A tyrosine on a β-strand marks this site on elongation factor P from Rhodospirillales. Around it lie further strands and loops, where leucine and isoleucine mingle with arginines and lysines. The binder set against this surface was a helical minibinder of 76 residues. None of these designs was made or assayed, and structures and binding effects alike are predictions.

Target sequence: MRRLVILTIAVLTALPAVAQEEAATLRLACKADNPTLEAGPFAFSIDEKRGEASETVSGKNYGVMSYRDGFGLYDPAAGRSALVFRIDRVSGRFARIDKQIKVEGSCEKVERKF

Starting binder: SIKKSLESLNEKQRYFVVMELQEAVSDNEKLLKKIRKFGKSSDKKAELIKIAKELDKKIVLAALKAARREFGDSVQ

Predicted starting complex, target first:
């Protein structure tokens, strides 16, 4: 009887692995250096494993190309050559690169509170 | 050489270089239009080489340096 309780406790140790997969989504809060450009803010939720991102302020979805030092976000309707954002994971810098208007700024990682 | 380096790229490395070029010329709509042709091309290796010939060599060299930093020696 007491030895059966020990075996059931060992099953509970599997739960941390599920939580680790949820932490794979990266959330970034980004804003432009120049407030007069009215560019942003941007709130990205990036799933690198699926190659998918969403920007919650606009409701737009992006494809993701992941690199060691950053990400390229692209318009999935126009394909990987339709790059919109570059985000540098080392510096925290971002740039919008699809238009002549120069928009660049910084991102901060947003941790889940709950 | 620049051409040799561009020929050595695999698909992922080519998209990385295009991203570097696009950011470097993002303030120039004429050059942005040239870079957009990359995505429409059926031969992306050849198209990247054509685009690179139309850009300032310093911009192309900087993009290749960034690619060597990202991917290591697989980028010549």
């Amino acid at each position: 009887m007491r030895r059966l309780v020990i075996l059931t406790i060992a099953v509970l140790t599997a739960l941390p692995a599920v939580a680790q997969e949820e932490a794979a989504t990266l959330r970034l809060a980004c804003k432009a250096d120049n407030p007069t450009l009215e560019a942003g803010p941007f709130a990205f939720s990036i799933d690198e494993k699926r190659g998918e991102a969403s920007e919650t302020v606009s409701g737009k979805n992006y494809g993701v190309m992941s690199y060691r030092d950053g990400f390229g976000l692209y318009d999935p309707a126009a394909g990987r050559s339709a790059l919109v954002f570059r985000i540098d994971r080392v510096s925290g810098r971002f740039a919008r690169i699809d238009k002549q208007i120069k928009v660049e700024g910084s991102c901060e990682k947003v941790e889940r509170k709950f | 050489s620049i051409k040799k380096s561009l020929e050595s790229l695999n698909e992922k490395q080519r998209y990385f270089v295009v991203m570097e070029l696009q950011e470097a010329v993002s303030d120039n709509e004429k050059l942005l239009k040239k870079i957009r042709k990359f995505g429409k091309s059926s031969d992306k290796k050849a198209e990247l080489i054509k685009i690179a010939k139309e850009l300032d060599k310093k911009i192309v060299l900087a993009a290749l340096k960034a690619a060597r930093r990202e991917f290591g020696d697989s980028v010549q």

At the start, the binder's helix 2 supplied most of the interface. Its K12, F16 and M19 gathered around target Y67, joined by E70 and F71 from helix 5. Binder E20 and E23 formed salt bridges with target R86, while binder Q22 hydrogen-bonded to the target backbone at L83 and I97.

In trial 1, S26L/E29P/K65E was predicted to make the design bind far better. In a binder loop, S26 had only grazed the target, whereas leucine settled against target I97, Q100 and K102. Binder P29, in helix 3, rested on target Q100, and binder position 65 made no lasting contact as either residue. Binder E23 also gained a salt bridge to target K102. Added nonpolar contact around I97 seemed a plausible cause, although this trial could not separate the substitutions. All three were carried forward in the new incumbent.

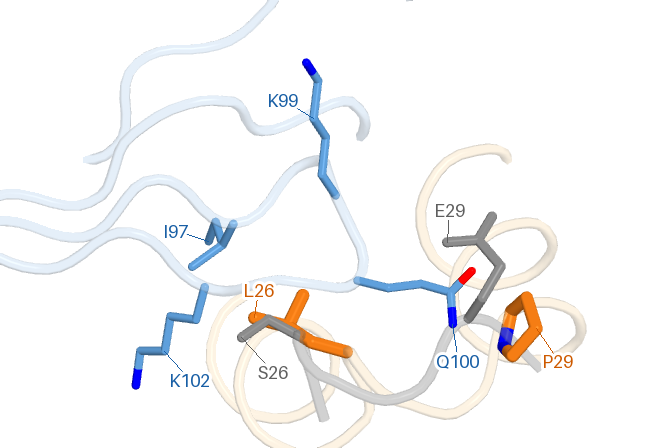
S26L and E29P beside target I97, K99, Q100 and K102, with old side chains in gray, new ones in orange and target residues in blue. Throughout, dashed lines are the polar contacts of just the one model drawn; some don't hold up in repeat predictions, and the text doesn't count them.

With E20W/R36Y/F71Q in trial 2, binding was expected to be far poorer than the incumbent's. Tryptophan at binder position 20 gave up the salt bridge to target R86, and glutamine at 71 no longer lay against target Y67. The tyrosine at binder position 36, in helix 3, kept much of the arginine's contact with target S81, A82 and D98. That made the lost charge pair and aromatic contact the likelier causes.

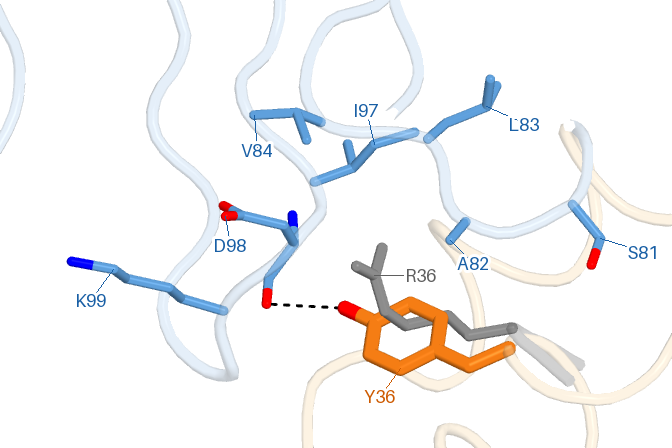
R36Y among target S81, A82, L83 and D98.

In silico, trial 3's A24K/L26S/R69K lowered affinity sharply. Binder position 24 stayed clear of the target, and binder K69 preserved the main-chain hydrogen bond to target R68. The visible loss was at binder position 26, where serine still met target I97 but no longer covered Q100 or K102. Binder E23 also stopped leaning on K102, suggesting that this whole corner had loosened.

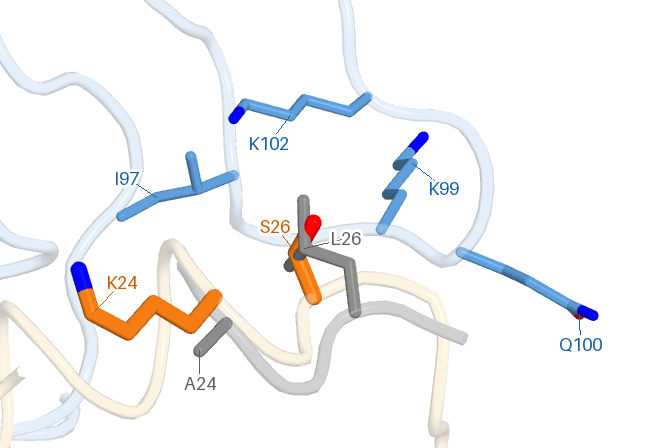
L26S and A24K, with target I97, K99, Q100 and K102.

Under K12L/F16V/F38S in trial 4, predicted affinity fell steeply. In the incumbent, binder K12 and F16 both lay against target Y67, with K12 also bonding to the backbone of target S66, and the binder's loop residue F38 sat on target S81. The variant could not be placed reliably, so its contacts were unknown. Removing two aromatic rings and a hydrogen-bond donor may simply have stripped away too much interface.

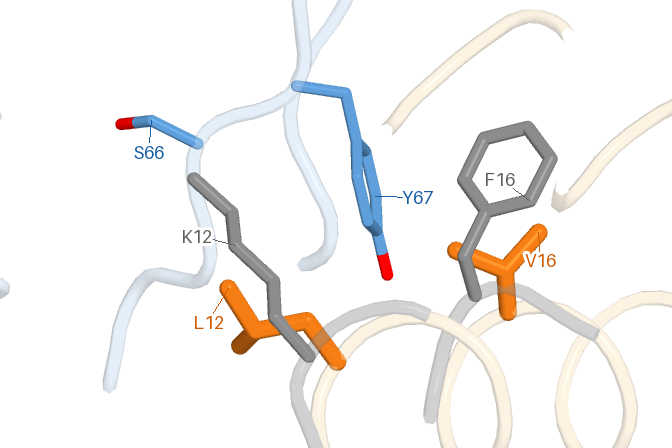
K12L and F16V next to target S66 and Y67.

Trial 5, Q22P/D27S/I35L, gave a design modelled to bind far worse, again without a trustworthy placement. Binder D27 and I35 had only brushed the target, but Q22 had held the backbone of target L83 and I97. Proline has no side-chain amide to offer, and it lacks the backbone NH that a helix needs. It was the natural suspect, though the trial did not isolate it.

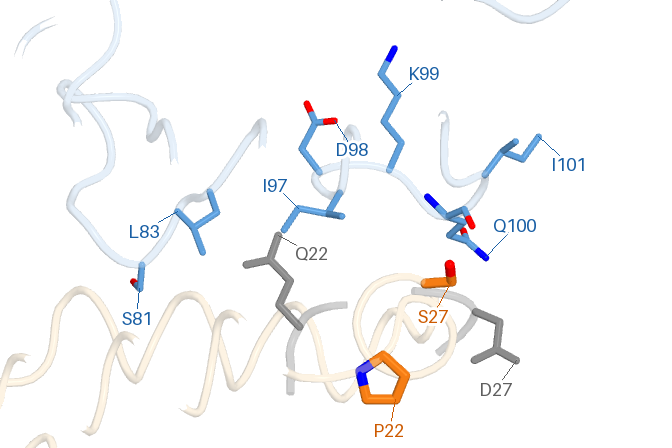
Q22P and D27S laid onto the incumbent's pose, near target L83, I97 and Q100.

With K33A alone in trial 6, binding was predicted to be better. This position in the binder's helix 3 had no persistent target contact before or after. Elsewhere, binder F16 gained a backbone hydrogen bond to target Y67, and binder V18 and Q22 closed onto target S81 and L83, respectively, while binder G39 lost its bond to S81. Alanine favors helices and may have steadied the fold, but no direct contact explained the gain. K33A was kept, and this design became the incumbent.

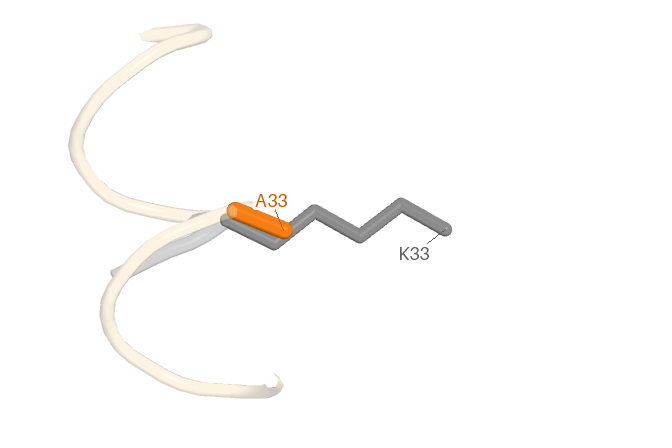
K33A on the binder, with no target residue near enough to be drawn.

In trial 7, L26S/E65K/E70Q greatly reduced the computed affinity. Serine at binder position 26 lost touch with target K102, and the salt bridge from binder E23 to that lysine disappeared. Binder Q70 removed a negative charge close to target D69, but also gave up the glutamate's hydrogen bonds to the backbone of target R68 and D69. Binder position 65 remained out of contact. Any relief of repulsion was apparently outweighed.

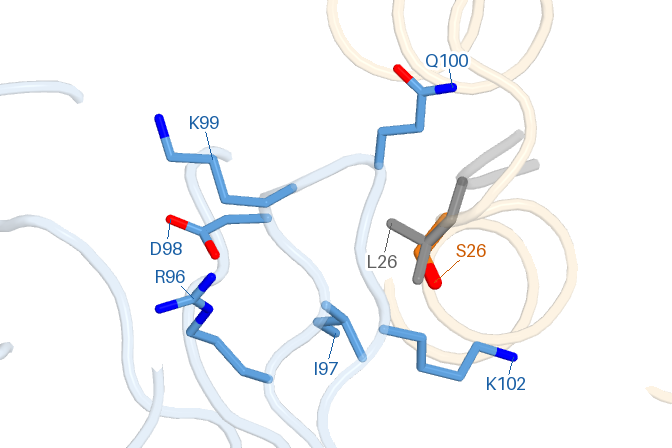
L26S against the target stretch from R96 to Q100, with K102.

Under trial 8's E23D/L26V/E70L, modelled affinity went far down, and no dependable pose emerged. Binder E23 had bridged target R86 and K102, and aspartate, one methylene shorter, might not span that gap. Valine likewise has less reach than binder L26 had toward target I97 and K102, while leucine cannot reproduce the side-chain hydrogen bonds of binder E70. Any of these could have contributed.

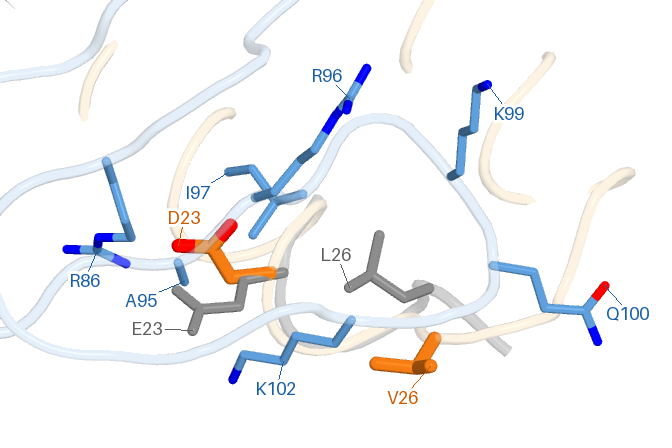
E23D and L26V superposed on the incumbent's pose, with target R86, I97 and K102.

In trial 9, F16A was predicted to make the design bind much worse. The phenylalanine on the binder's helix 2 had pressed against target Y67, which alanine scarcely reached. Binder K12, a helical turn away, also lost its hold on target S66 and Y67. This single substitution suggested that the ring both supplied contact of its own and kept that part of the helix seated.

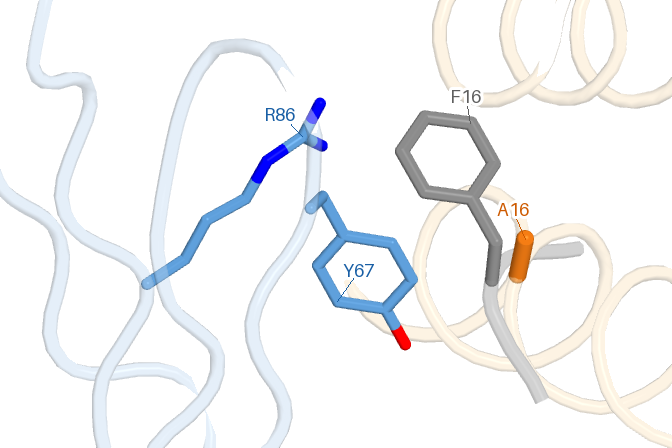
F16A, with target Y67 and R86.

With Y15F/E23M/D27G in trial 10, binding was expected to be much poorer. Binder F15 retained the tyrosine's contacts with target R80 and S81 and added target M65, while binder position 27 stayed marginal. Methionine at binder position 23 fitted against target R86, A95 and I97, but could not replace the salt bridges to R86 and K102. Nonpolar contact seemed a poor exchange for charge pairing there, although hydrogen bonds from binder K12 and F16 were lost as well.

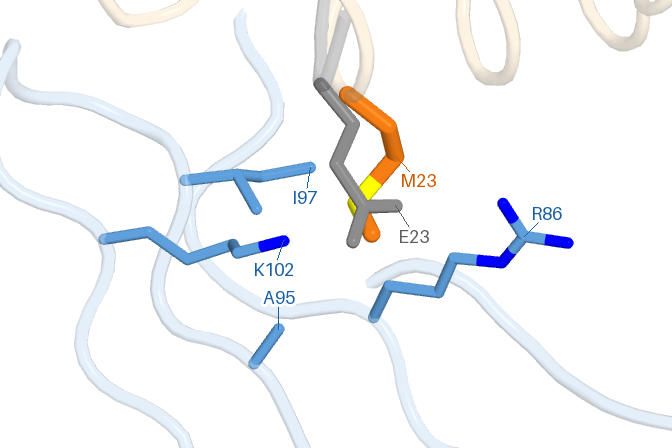
E23M among target R86, A95, I97 and K102.

In silico, F16L/Q22F/E23W in trial 11 lowered affinity severely, leaving no credible complex to inspect. The substitutions took from helix 2 the ring that met target Y67, the amide that bonded to target L83 and I97, and the carboxylate between target R86 and K102. Bulky aromatics may also have been hard to accommodate where polar side chains had fitted, but the effects could not be disentangled.

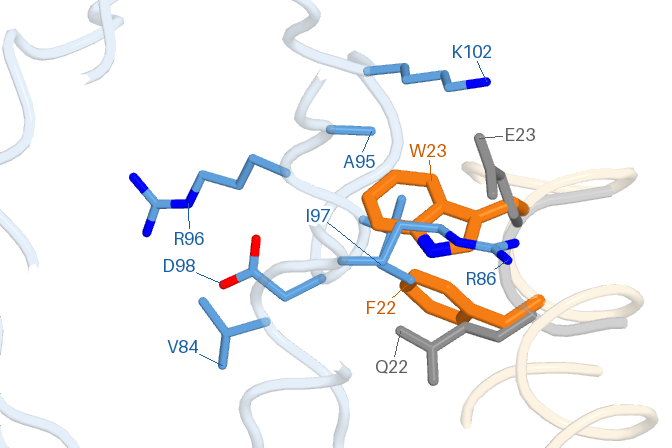
E23W and Q22F laid onto the incumbent's pose, near target R86, I97 and K102.

Under I35L in trial 12, predicted affinity held about steady, and the incumbent was retained. Either isomer in the binder's helix 3 only skimmed target S81, which made this substitution an unlikely cause of the result in trial 5. Binder Q22 traded its hydrogen bonds to target L83 and I97 for one to the backbone of S81, and binder V18 drew away from that serine. Those particular contacts therefore seemed negotiable.

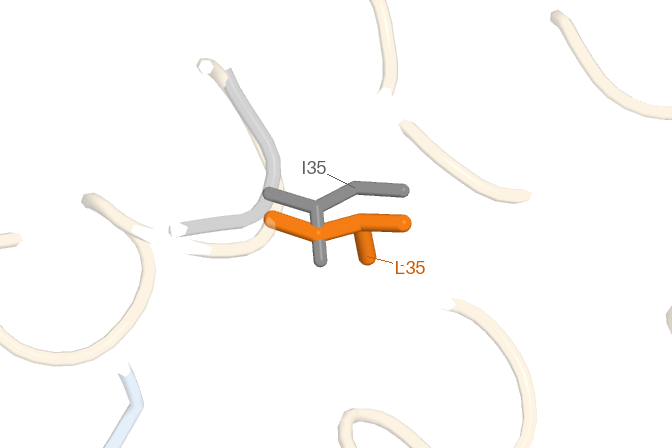
I35L on the binder, with no target residue close enough to appear.

Trial 13, K57P, was computed to make the design bind worse. Neither residue at this position in the binder's helix 5 engaged the target, yet the contacts that binder F16, V18 and Q22 had gained in trial 6 disappeared. Proline probably disturbed the helix, with the effect passing through the fold to the interface.

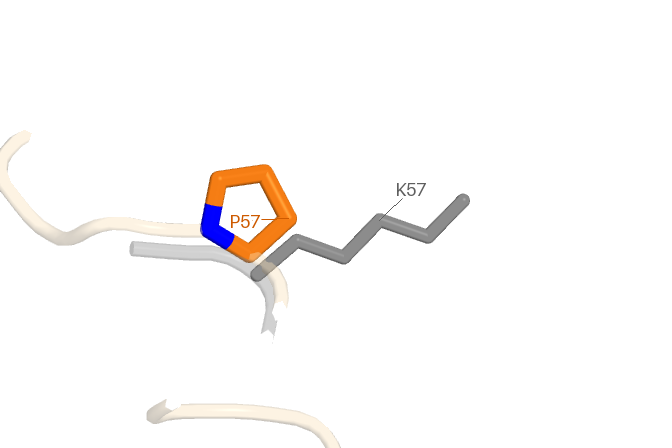
K57P on the binder, with no target residue within drawing range.

With L26S alone in trial 14, binding was predicted to be far poorer. Serine kept contact with target I97 but not K102, and binder F16, V18 and R36 lost contacts farther along the interface. This isolated a substitution shared by trials 3 and 7 and showed that it sufficed for a large predicted loss. It also supported leucine as a major contributor in trial 1, presumably through covering I97 and the aliphatic stem of K102.

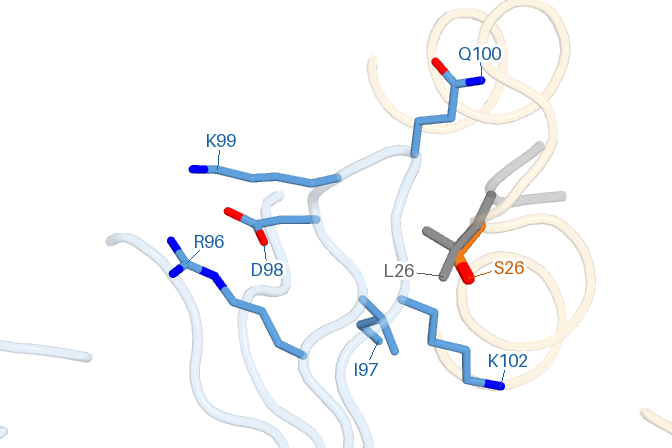
L26S, with target I97, Q100, K102 and their neighbors.

In trial 15, F16M lowered the modelled affinity a great deal. Methionine still lay against target Y67, but the backbone hydrogen bond to that residue was gone, as was the contact of binder V18 with target S81. Taken with F16A, this suggested that hydrophobic contact alone was insufficient, and that a flat, rigid ring suited the tyrosine better than a flexible chain.

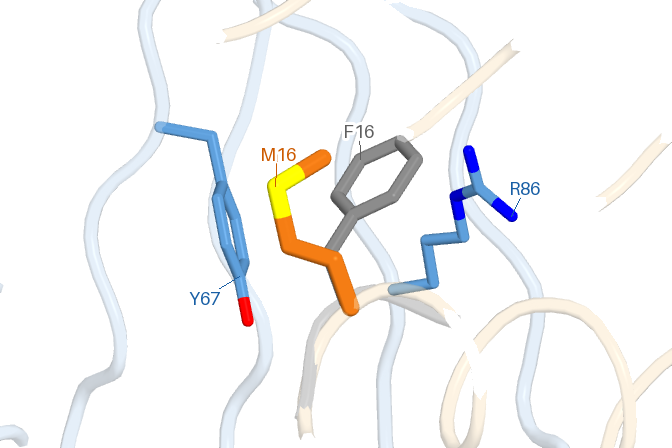
F16M, with target Y67 and R86.

Under Q22L in trial 16, expected affinity dropped steeply, and the binder could not be positioned with confidence. Leucine is close to glutamine in size but cannot hydrogen-bond through its side chain to the backbone of target L83 and I97. The variants carrying proline or phenylalanine here had fared similarly, whereas glutamine had switched partners in trial 12 without apparent cost. The likely requirement was a polar group able to satisfy exposed target backbone.

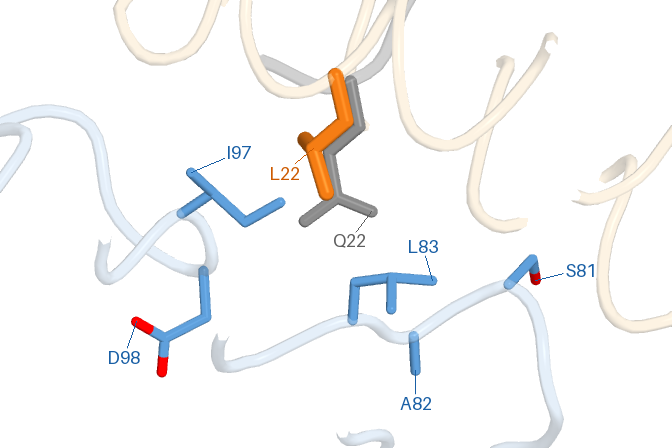
Q22L superposed on the incumbent's pose, with target S81, A82, L83, I97 and D98.

The best design overall came from trial 6 and carried S26L/E29P/K33A/K65E. It was predicted to bind far better than the starting binder, with a confidently modelled interface.

Final binder: SIKKSLESLNEKQRYFVVMELQEAVLDNPKLLAKIRKFGKSSDKKAELIKIAKELDKKIVLAALEAARREFGDSVQ

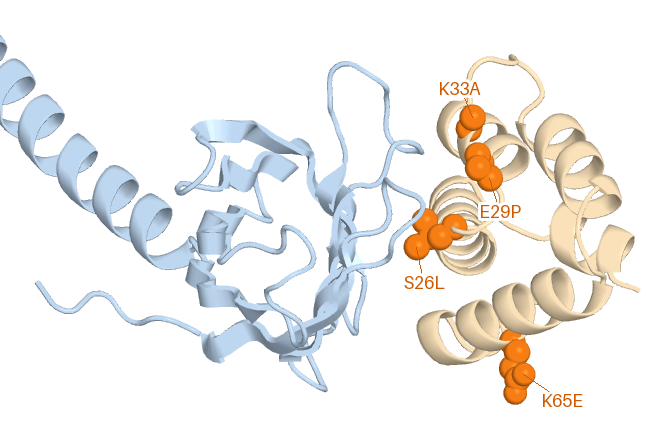
The final complex, with the target in pale blue, the binder in pale orange and side chains that differ from the start as orange spheres.

The predictions favored a binder whose helix 2 and following loop stretched from target Y67 to target I97 and K102. Single substitutions gave the clearest evidence at three binder positions: phenylalanine at 16 against the tyrosine, glutamine at 22 for the target backbone, and leucine at 26 over I97 and K102. Evidence from combined substitutions, and therefore less certain, favored binder glutamates at 20 and 23 facing target R86, with E23 also reaching K102, and binder K12, E70 and F71 around target Y67.

The predictions disfavored a small or flexible replacement for the binder's ring at 16, nonpolar residues at 22, serine at 26 and proline at 57 in helix 5, even though that position lay off the interface. Variants that shortened or neutralized binder E23 also fared badly. At the binder's margins there was more freedom, with leucine tolerated at 35 and alanine preferred to lysine at 33.